Side-chain changes in a minibinder against a DUF3263 protein

The target was a DUF3263 domain-containing protein from Microbacteriaceae, with this sequence: MERDVELSDLERALLDFEDLNPRQNAAKTAAIRDRFGWSTTQYYRNLATLIETPAALARQPMLVGRLRRARERRADERQLRREQRMSSASPTSGRIR

The starting minibinder had this sequence: SDKELLKKLKPELDAVAEKALAKYPLGEAADKVVRLMVRLAHRNELSKDMQDRLLDHVIEKYPELDHLDLYNLFVELYETTPPGQEEEDD

Computed backbone of the complex, before any changes:
């Protein structure tokens, strides 16, 4: 299959909508339901899947790149915090006994 | 039933969310809320629809939390923290 998989009209509308409405609020929730017929979680599930595709990146590289990088940054941050807490907790567990 | 279960789980999530938002930066607060959702989903064997309803609840009630981040974190932790594994780390 060619890598030239086109985005559907719905997928293009989703990227355009997120680009114009980056913040979650009650107005966005209502607009998602009105425009897409989706619950809030369905919207973000579809967005999360879409931004992983090459076609989405090619169409809106700034938005998709930003969303991918934010996810990676948060994952890295969480991993670092976990490792620091484990390292700090280890020295105290055996000292009293 | 599903409806009664949600009535019990939502207040528990709200208590953790309110406490976490008052005490921690948004990223850490999100982590604490999502970790509880994952534990509740595993412990109660929640269906995908029930998981979505918990996510909808948190996303809509706590707009301070980044919603794509909440969703991605939930999926990540749900897949990487199998039932019972946390109990054996002790």
């Amino acid at each position: 299959m060619e890598r030239d998989v086109e985005l559907s009209d719905l997928e293009r509308a989703l990227l355009d909508f997120e680009d114009l409405n980056p913040r979650q609020n009650a107005a966005k929730t209502a607009a998602i339901r009105d425009r897409f017929g989706w619950s809030t979680t369905q919207y973000y599930r579809n967005l999360a899947t879409l931004i992983e595709t090459p076609a989405a990146l090619a169409r809106q590289p700034m938005l998709v790149g930003r969303l991918r990088r934010a996810r990676e940054r948060r994952a890295d941050e969480r991993q670092l915090r976990r490792e620091q807490r484990m390292s700090s907790a280890s020295p105290t567990s055996g000292r009293i006994r | 039933s599903d409806k009664e279960l949600l009535k019990k789980l939502k207040p528990e999530l709200d208590a953790v969310a309110e406490k976490a938002l008052a005490k921690y930066p948004l990223g850490e607060a999100a982590d604490k809320v999502v970790r509880l959702m994952v534990r509740l989903a595993h412990r109660n064997e929640l269906s995908k629809d029930m998981q979505d309803r918990l996510l909808d609840h948190v996303i809509e009630k706590y707009p301070e939390l980044d919603h794509l981040d909440l969703y991605n974190l939930f999926v990540e932790l749900y897949e990487t923290t199998p039932p019972g594994q946390e109990e054996e780390d002790d």

All structures and outcomes here were computed by a prediction model, and none was confirmed by experiment.

The first candidate had lysine in place of Asp56 and serine in place of Glu60, both in the binder's third helix. It ranked far lower than the starting design. Asp56 had made hydrogen bonds with the target's Thr41, while Glu60 had hydrogen-bonded to target Thr40 and rested against Thr29. Without them, the binder could not be placed reliably. The carboxylates probably anchored this helix, though the two changes could not be judged separately.

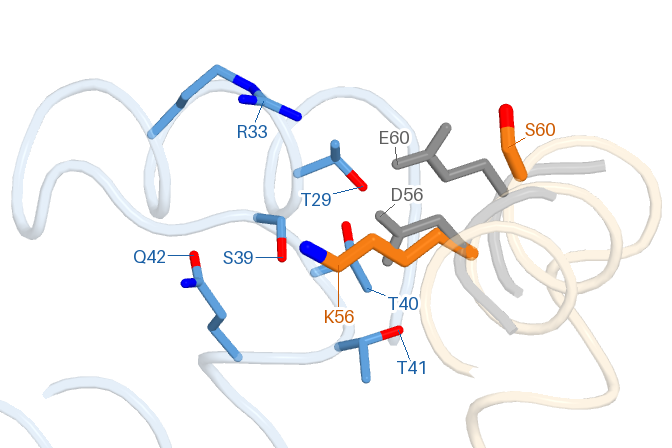
Lysine in place of Asp56 and serine in place of Glu60, laid onto the starting pose near target Thr29, Thr40 and Thr41, with old side chains gray, new ones orange and target residues blue. Only one of the repeated predictions is pictured each time, with dashes for its possible hydrogen bonds; the description keeps to bonds found in a majority of the models.

The starting design therefore remained the parent, meaning the best design so far. With lysine in place of Glu28, in the second helix, predicted affinity decreased. The glutamate had lain against the target's Arg81 and formed a salt bridge with its Arg85, whereas the lysine found no lasting partner. Reversing the charge beside those arginines presumably turned attraction into repulsion.

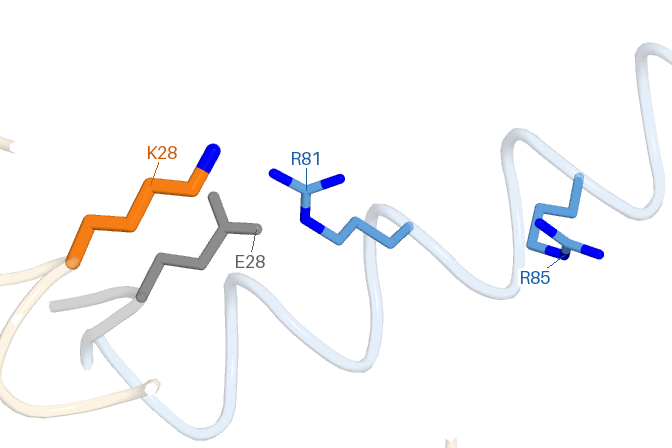
Lysine in place of Glu28, with target Arg81 and Arg85.

Next came methionine in place of Leu68, in the fourth helix, and this candidate underperformed in silico. Both side chains packed against the target's Tyr44, Leu47 and Ala48, so the contacts alone did not explain the difference. Perhaps leucine's shape fitted this hydrophobic patch better than the more flexible methionine.

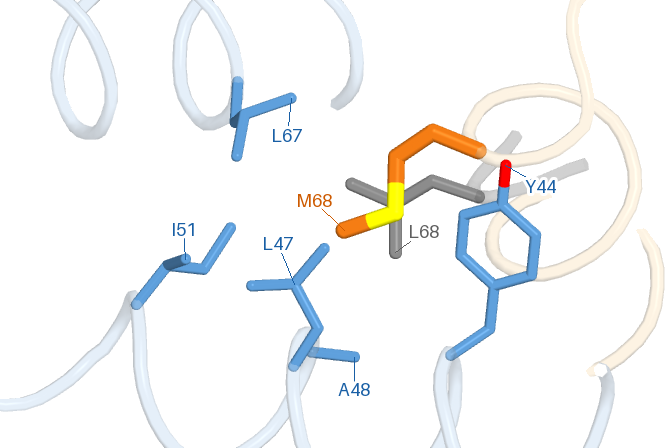
Methionine in place of Leu68, with target Tyr44, Leu47 and Ala48.

With aspartate in place of His67, one position earlier, the modelled interface deteriorated sharply. The histidine had sat against the target's Gln24 and Tyr44, and the aspartate candidate yielded no dependable arrangement of the complex. A carboxylate is costly to remove from water, which may have made it a poor neighbour for the tyrosine ring.

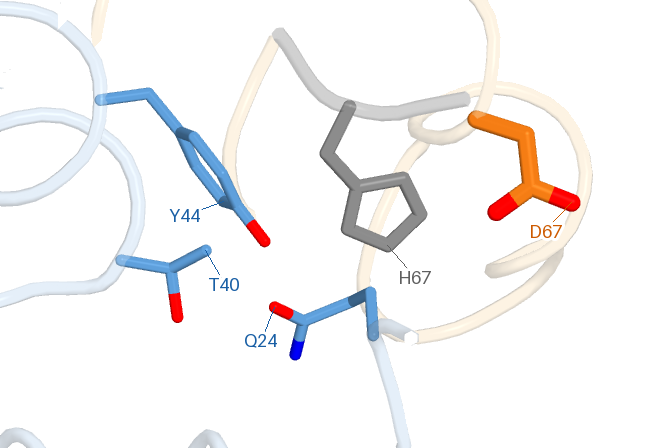
Aspartate in place of His67, laid onto the parent's pose near target Gln24, Thr40 and Tyr44.

The following candidate combined glycine in place of Leu73 with glutamate in place of Leu77, both in the fourth helix. It ranked higher and became the parent. Leu73 had leaned on the target's Arg78, which the glycine only grazed. Leu77 had lacked a steady contact, but the glutamate formed a salt bridge with target Arg82, and the binder's Glu87 gained another with target Arg85. Better charge pairing was a plausible cause, although neither change was tested alone.

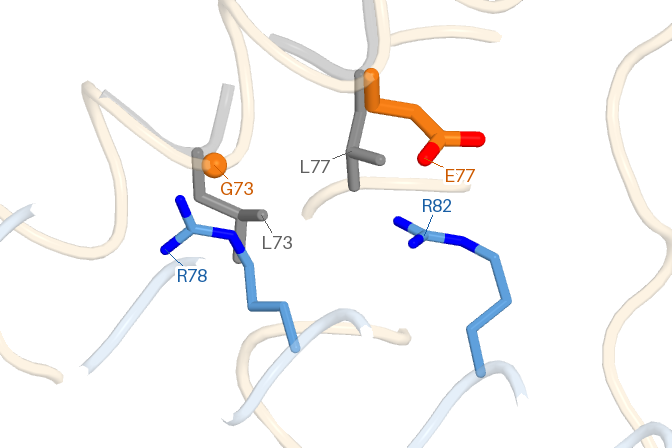
Glycine in place of Leu73 and glutamate in place of Leu77, with target Arg78 and Arg82.

Arginine in place of Gly27, in the second helix, increased predicted affinity and was carried forward. The glycine had merely brushed the target's Arg81. The arginine packed along target Arg74, made a backbone hydrogen bond with it, and formed a salt bridge with the target's Glu77. Elsewhere, binder Asp31 settled against target Arg78, and binder Leu65 and Asp69 gained backbone hydrogen bonds with target Gln24 and Arg78, respectively. Together these gains apparently outweighed the cost of a positive charge near Arg74.

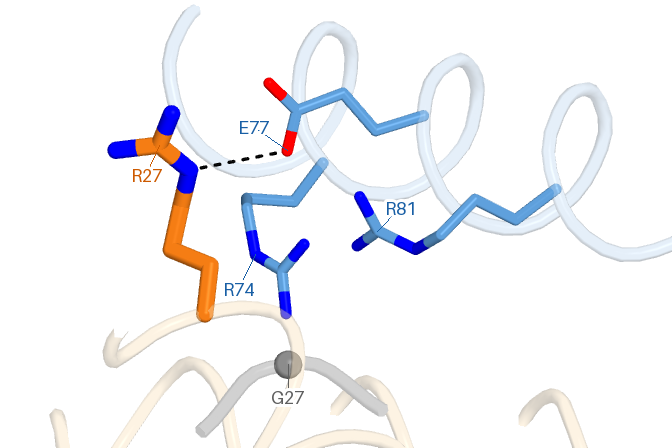
Arginine in place of Gly27, with target Arg74, Glu77 and Arg81.

A candidate with valine in place of Leu68 ranked far lower than this parent. The leucine had covered the target's Tyr44 and Ala48, while the valine met target Arg74 instead. That arginine gained a salt bridge with binder Asp66, but lost its bridge with binder Asp31 and its packing and hydrogen bond with binder Arg27. Valine was probably too short for the patch. Taken with the methionine result, this suggested that shape mattered here as well as hydrophobicity.

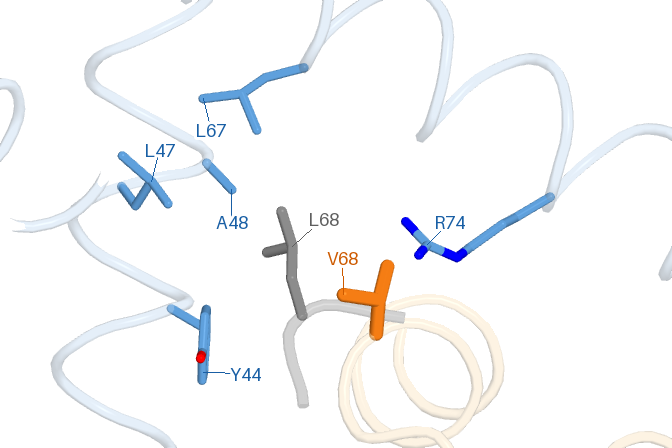
Valine in place of Leu68, with target Tyr44, Ala48 and Arg74.

Tyrosine in place of Ala30, in the second helix, brought a large decrease in predicted affinity. The alanine had made no consistent contact, and the tyrosine only skimmed the target's Arg74 and Arg78. Although the binder's Glu77 gained a salt bridge with Arg78, binder Arg27 and Asp31 again lost their hold on Arg74. The bulky ring seemed to disturb its neighbours while contributing little itself.

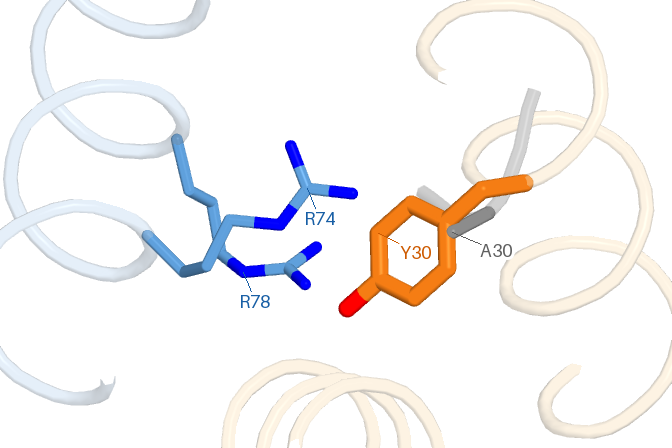
Tyrosine in place of Ala30, with target Arg74 and Arg78.

With phenylalanine in place of Leu65, in the loop before the fourth helix, the ranking was essentially unchanged, and the parent was kept. The leucine's backbone hydrogen bond with the target's Gln24 disappeared, and the phenylalanine made no regular contact. That bond was therefore probably worth little.

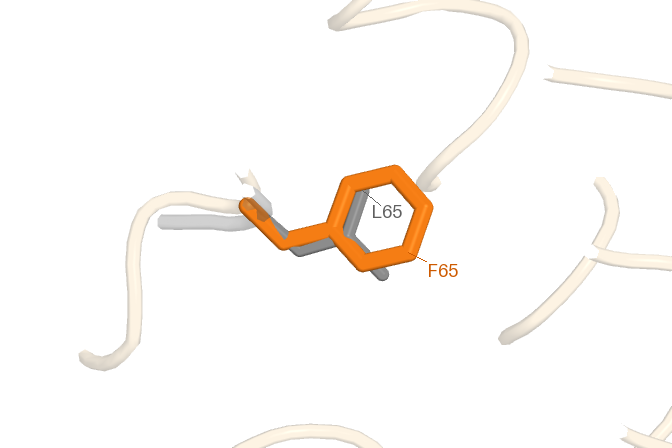
Phenylalanine in place of Leu65, with no target residue near enough to be drawn.

Glutamate in place of Asp69, in the fourth helix, underperformed in silico by a wide margin. The aspartate had formed salt bridges with the target's Arg74 and Arg78, packing against the former and making a backbone hydrogen bond with the latter. Glutamate kept only the packing. Binder Asp31 also lost its bridge to Arg74 and its packing against Arg78, while gaining a bridge to target Arg85. Since the charge was the same, the extra methylene group most likely put the carboxylate out of position.

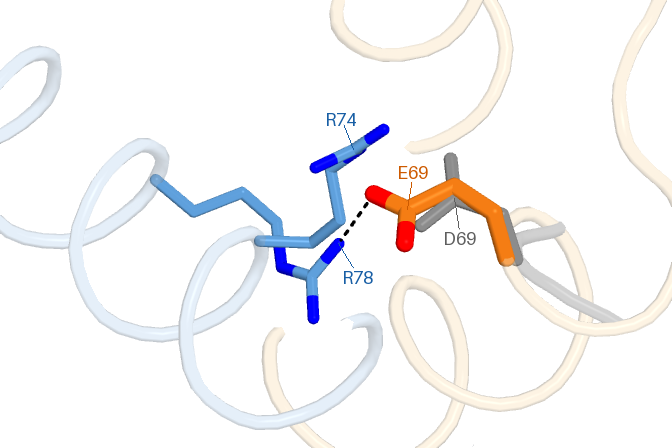
Glutamate in place of Asp69, with target Arg74 and Arg78.

Another candidate paired glycine in place of Arg27 with tryptophan in place of Tyr71, in the fourth helix. The modelled interface deteriorated greatly. Tyr71 had spanned the target's Thr41, Tyr44, Arg45 and Ala48, but tryptophan retained only Thr41 and Arg45. Position 27 traded its contacts with target Arg74 and Glu77 for a backbone hydrogen bond with Arg81. Because the glycine undid an earlier gain, the tryptophan's share of the loss remained unknown.

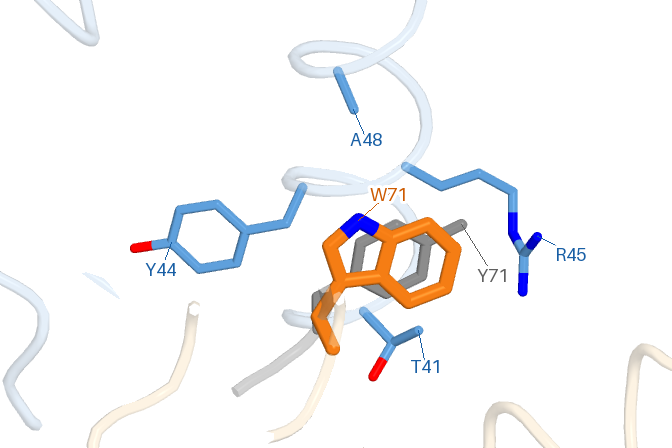
Tryptophan in place of Tyr71, with target Thr41, Tyr44, Arg45 and Ala48.

Proline in place of His67 outperformed the parent in silico, and this candidate became the new parent. Proline preserved the packing against the target's Gln24 and Tyr44, and binder Ile59 now reached both residues too. Some polar contacts went, including the backbone hydrogen bonds from binder positions 65 and 67 to Gln24. Proline restricts the backbone and is often tolerated near the start of a helix, so it may have steadied this region while offering the uncharged ring that aspartate lacked.

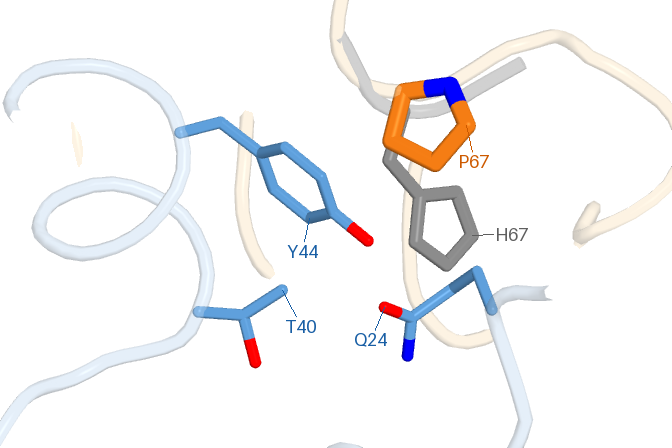
Proline in place of His67, with target Gln24, Thr40 and Tyr44.

Histidine in place of Leu55, in the third helix, was then tried together with serine in place of Asp69. Predicted affinity decreased steeply. The histidine rested on the target's Thr41, as leucine had. The serine, however, lost the salt bridges with target Arg74 and Arg78 and scarcely reached Arg74, from which binder Arg27 also came away. The missing carboxylate was the more visible explanation, but a cost from the histidine could not be excluded.

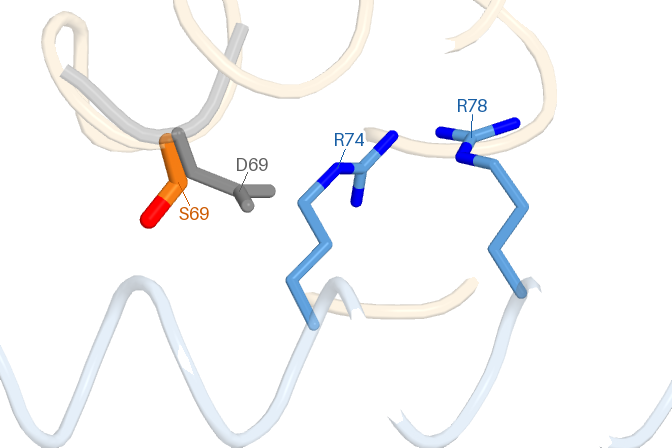
Serine in place of Asp69, with target Arg74 and Arg78.

A candidate with tryptophan in place of Arg27 ranked about level with the parent and was not adopted. Tryptophan kept the backbone hydrogen bond with the target's Arg74 and lay against its Arg81. It gave up the salt bridge with target Glu77, but also removed a positive charge from beside target Arg73 and Arg74. These effects may have cancelled, suggesting that arginine's advantage over glycine did not require its charge.

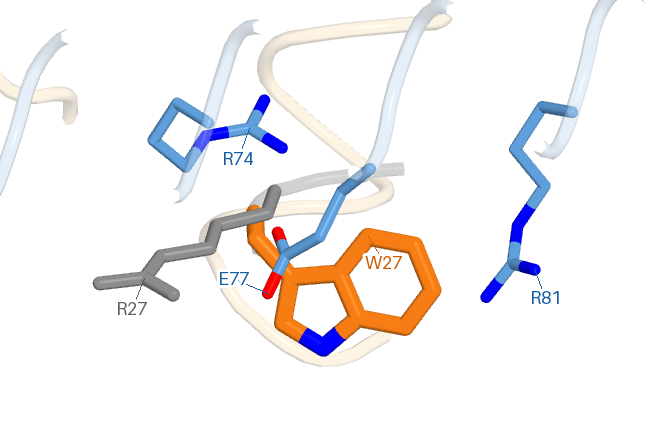
Tryptophan in place of Arg27, with target Arg74, Glu77 and Arg81.

Aspartate in place of Glu28 left predicted affinity much as it was, so the glutamate stayed. Packing against the target's Arg81 gave way to a salt bridge with it, and binder Asp31 gained a bridge with target Arg78. The added pairings brought no evident benefit. Either acid seemed acceptable at a position where lysine had ranked lower.

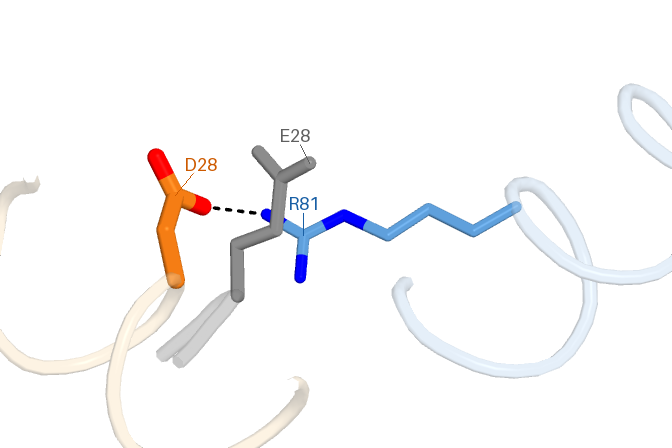
Aspartate in place of Glu28, with target Arg81.

Glutamate in place of Asp69 was also tried on the parent carrying Pro67, and it ranked lower. Once more the glutamate lay against the target's Arg74 without forming a salt bridge to it or to Arg78, and binder Arg27 lost its contacts with Arg74. The drop was smaller than before, but seeing it in two parents strengthened the inference that side-chain length mattered here.

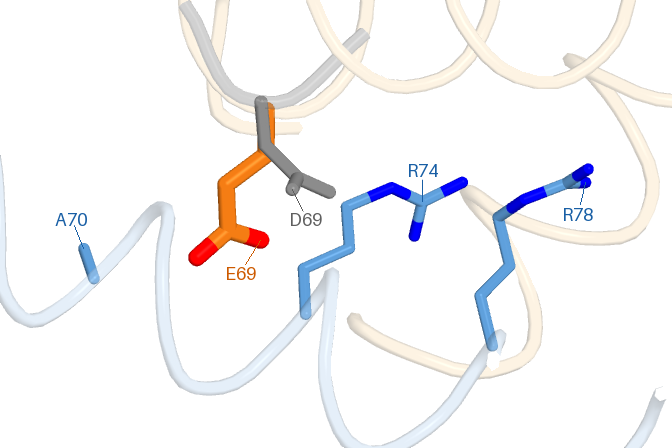
Glutamate in place of Asp69, with target Ala70, Arg74 and Arg78.

The best design overall was thus the parent carrying arginine in place of Gly27, proline in place of His67, glycine in place of Leu73 and glutamate in place of Leu77. It ranked far higher than the starting design, and its interface was predicted with confidence.

Its sequence was: SDKELLKKLKPELDAVAEKALAKYPLREAADKVVRLMVRLAHRNELSKDMQDRLLDHVIEKYPELDPLDLYNGFVEEYETTPPGQEEEDD

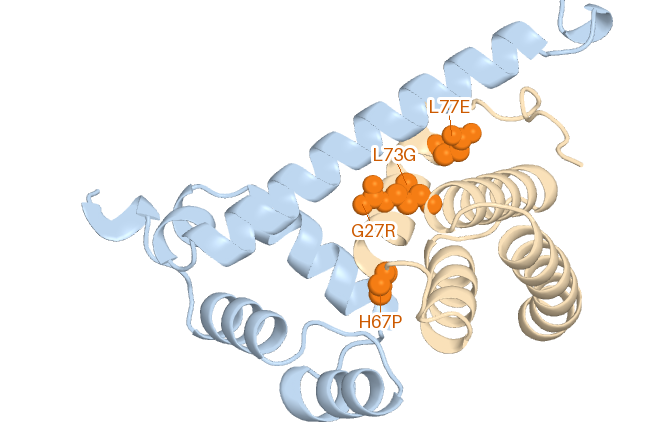
The whole final complex, with the target pale blue, the binder pale orange and the side chains that differ from the start as orange spheres.

What did this target want from a binder? Along its arginine-rich stretch, from Arg74 to Arg85, the predictions favored well-placed acids: aspartate specifically at binder position 69 and either acid at 28, with Asp31, Glu76 and Glu77 supplying further salt bridges from the binder. At position 27 they favored a large residue, arginine or tryptophan, with a backbone hydrogen bond to target Arg74. Around the target's Tyr44 they favored closely fitting, uncharged side chains, namely the binder's Pro67 and Leu68, and probably Tyr71. At target Thr40 and Thr41 they favored keeping the binder's hydrogen-bonding pair, Asp56 and Glu60.

The predictions argued against lysine at binder position 28, a bulky ring at 30, aspartate at 67, and even conservative replacements at 68 and 69. Several of the lowest-ranking candidates also loosened the contacts around the target's Arg74, so a change was best judged by what happened to its neighbours as well as by its own contacts.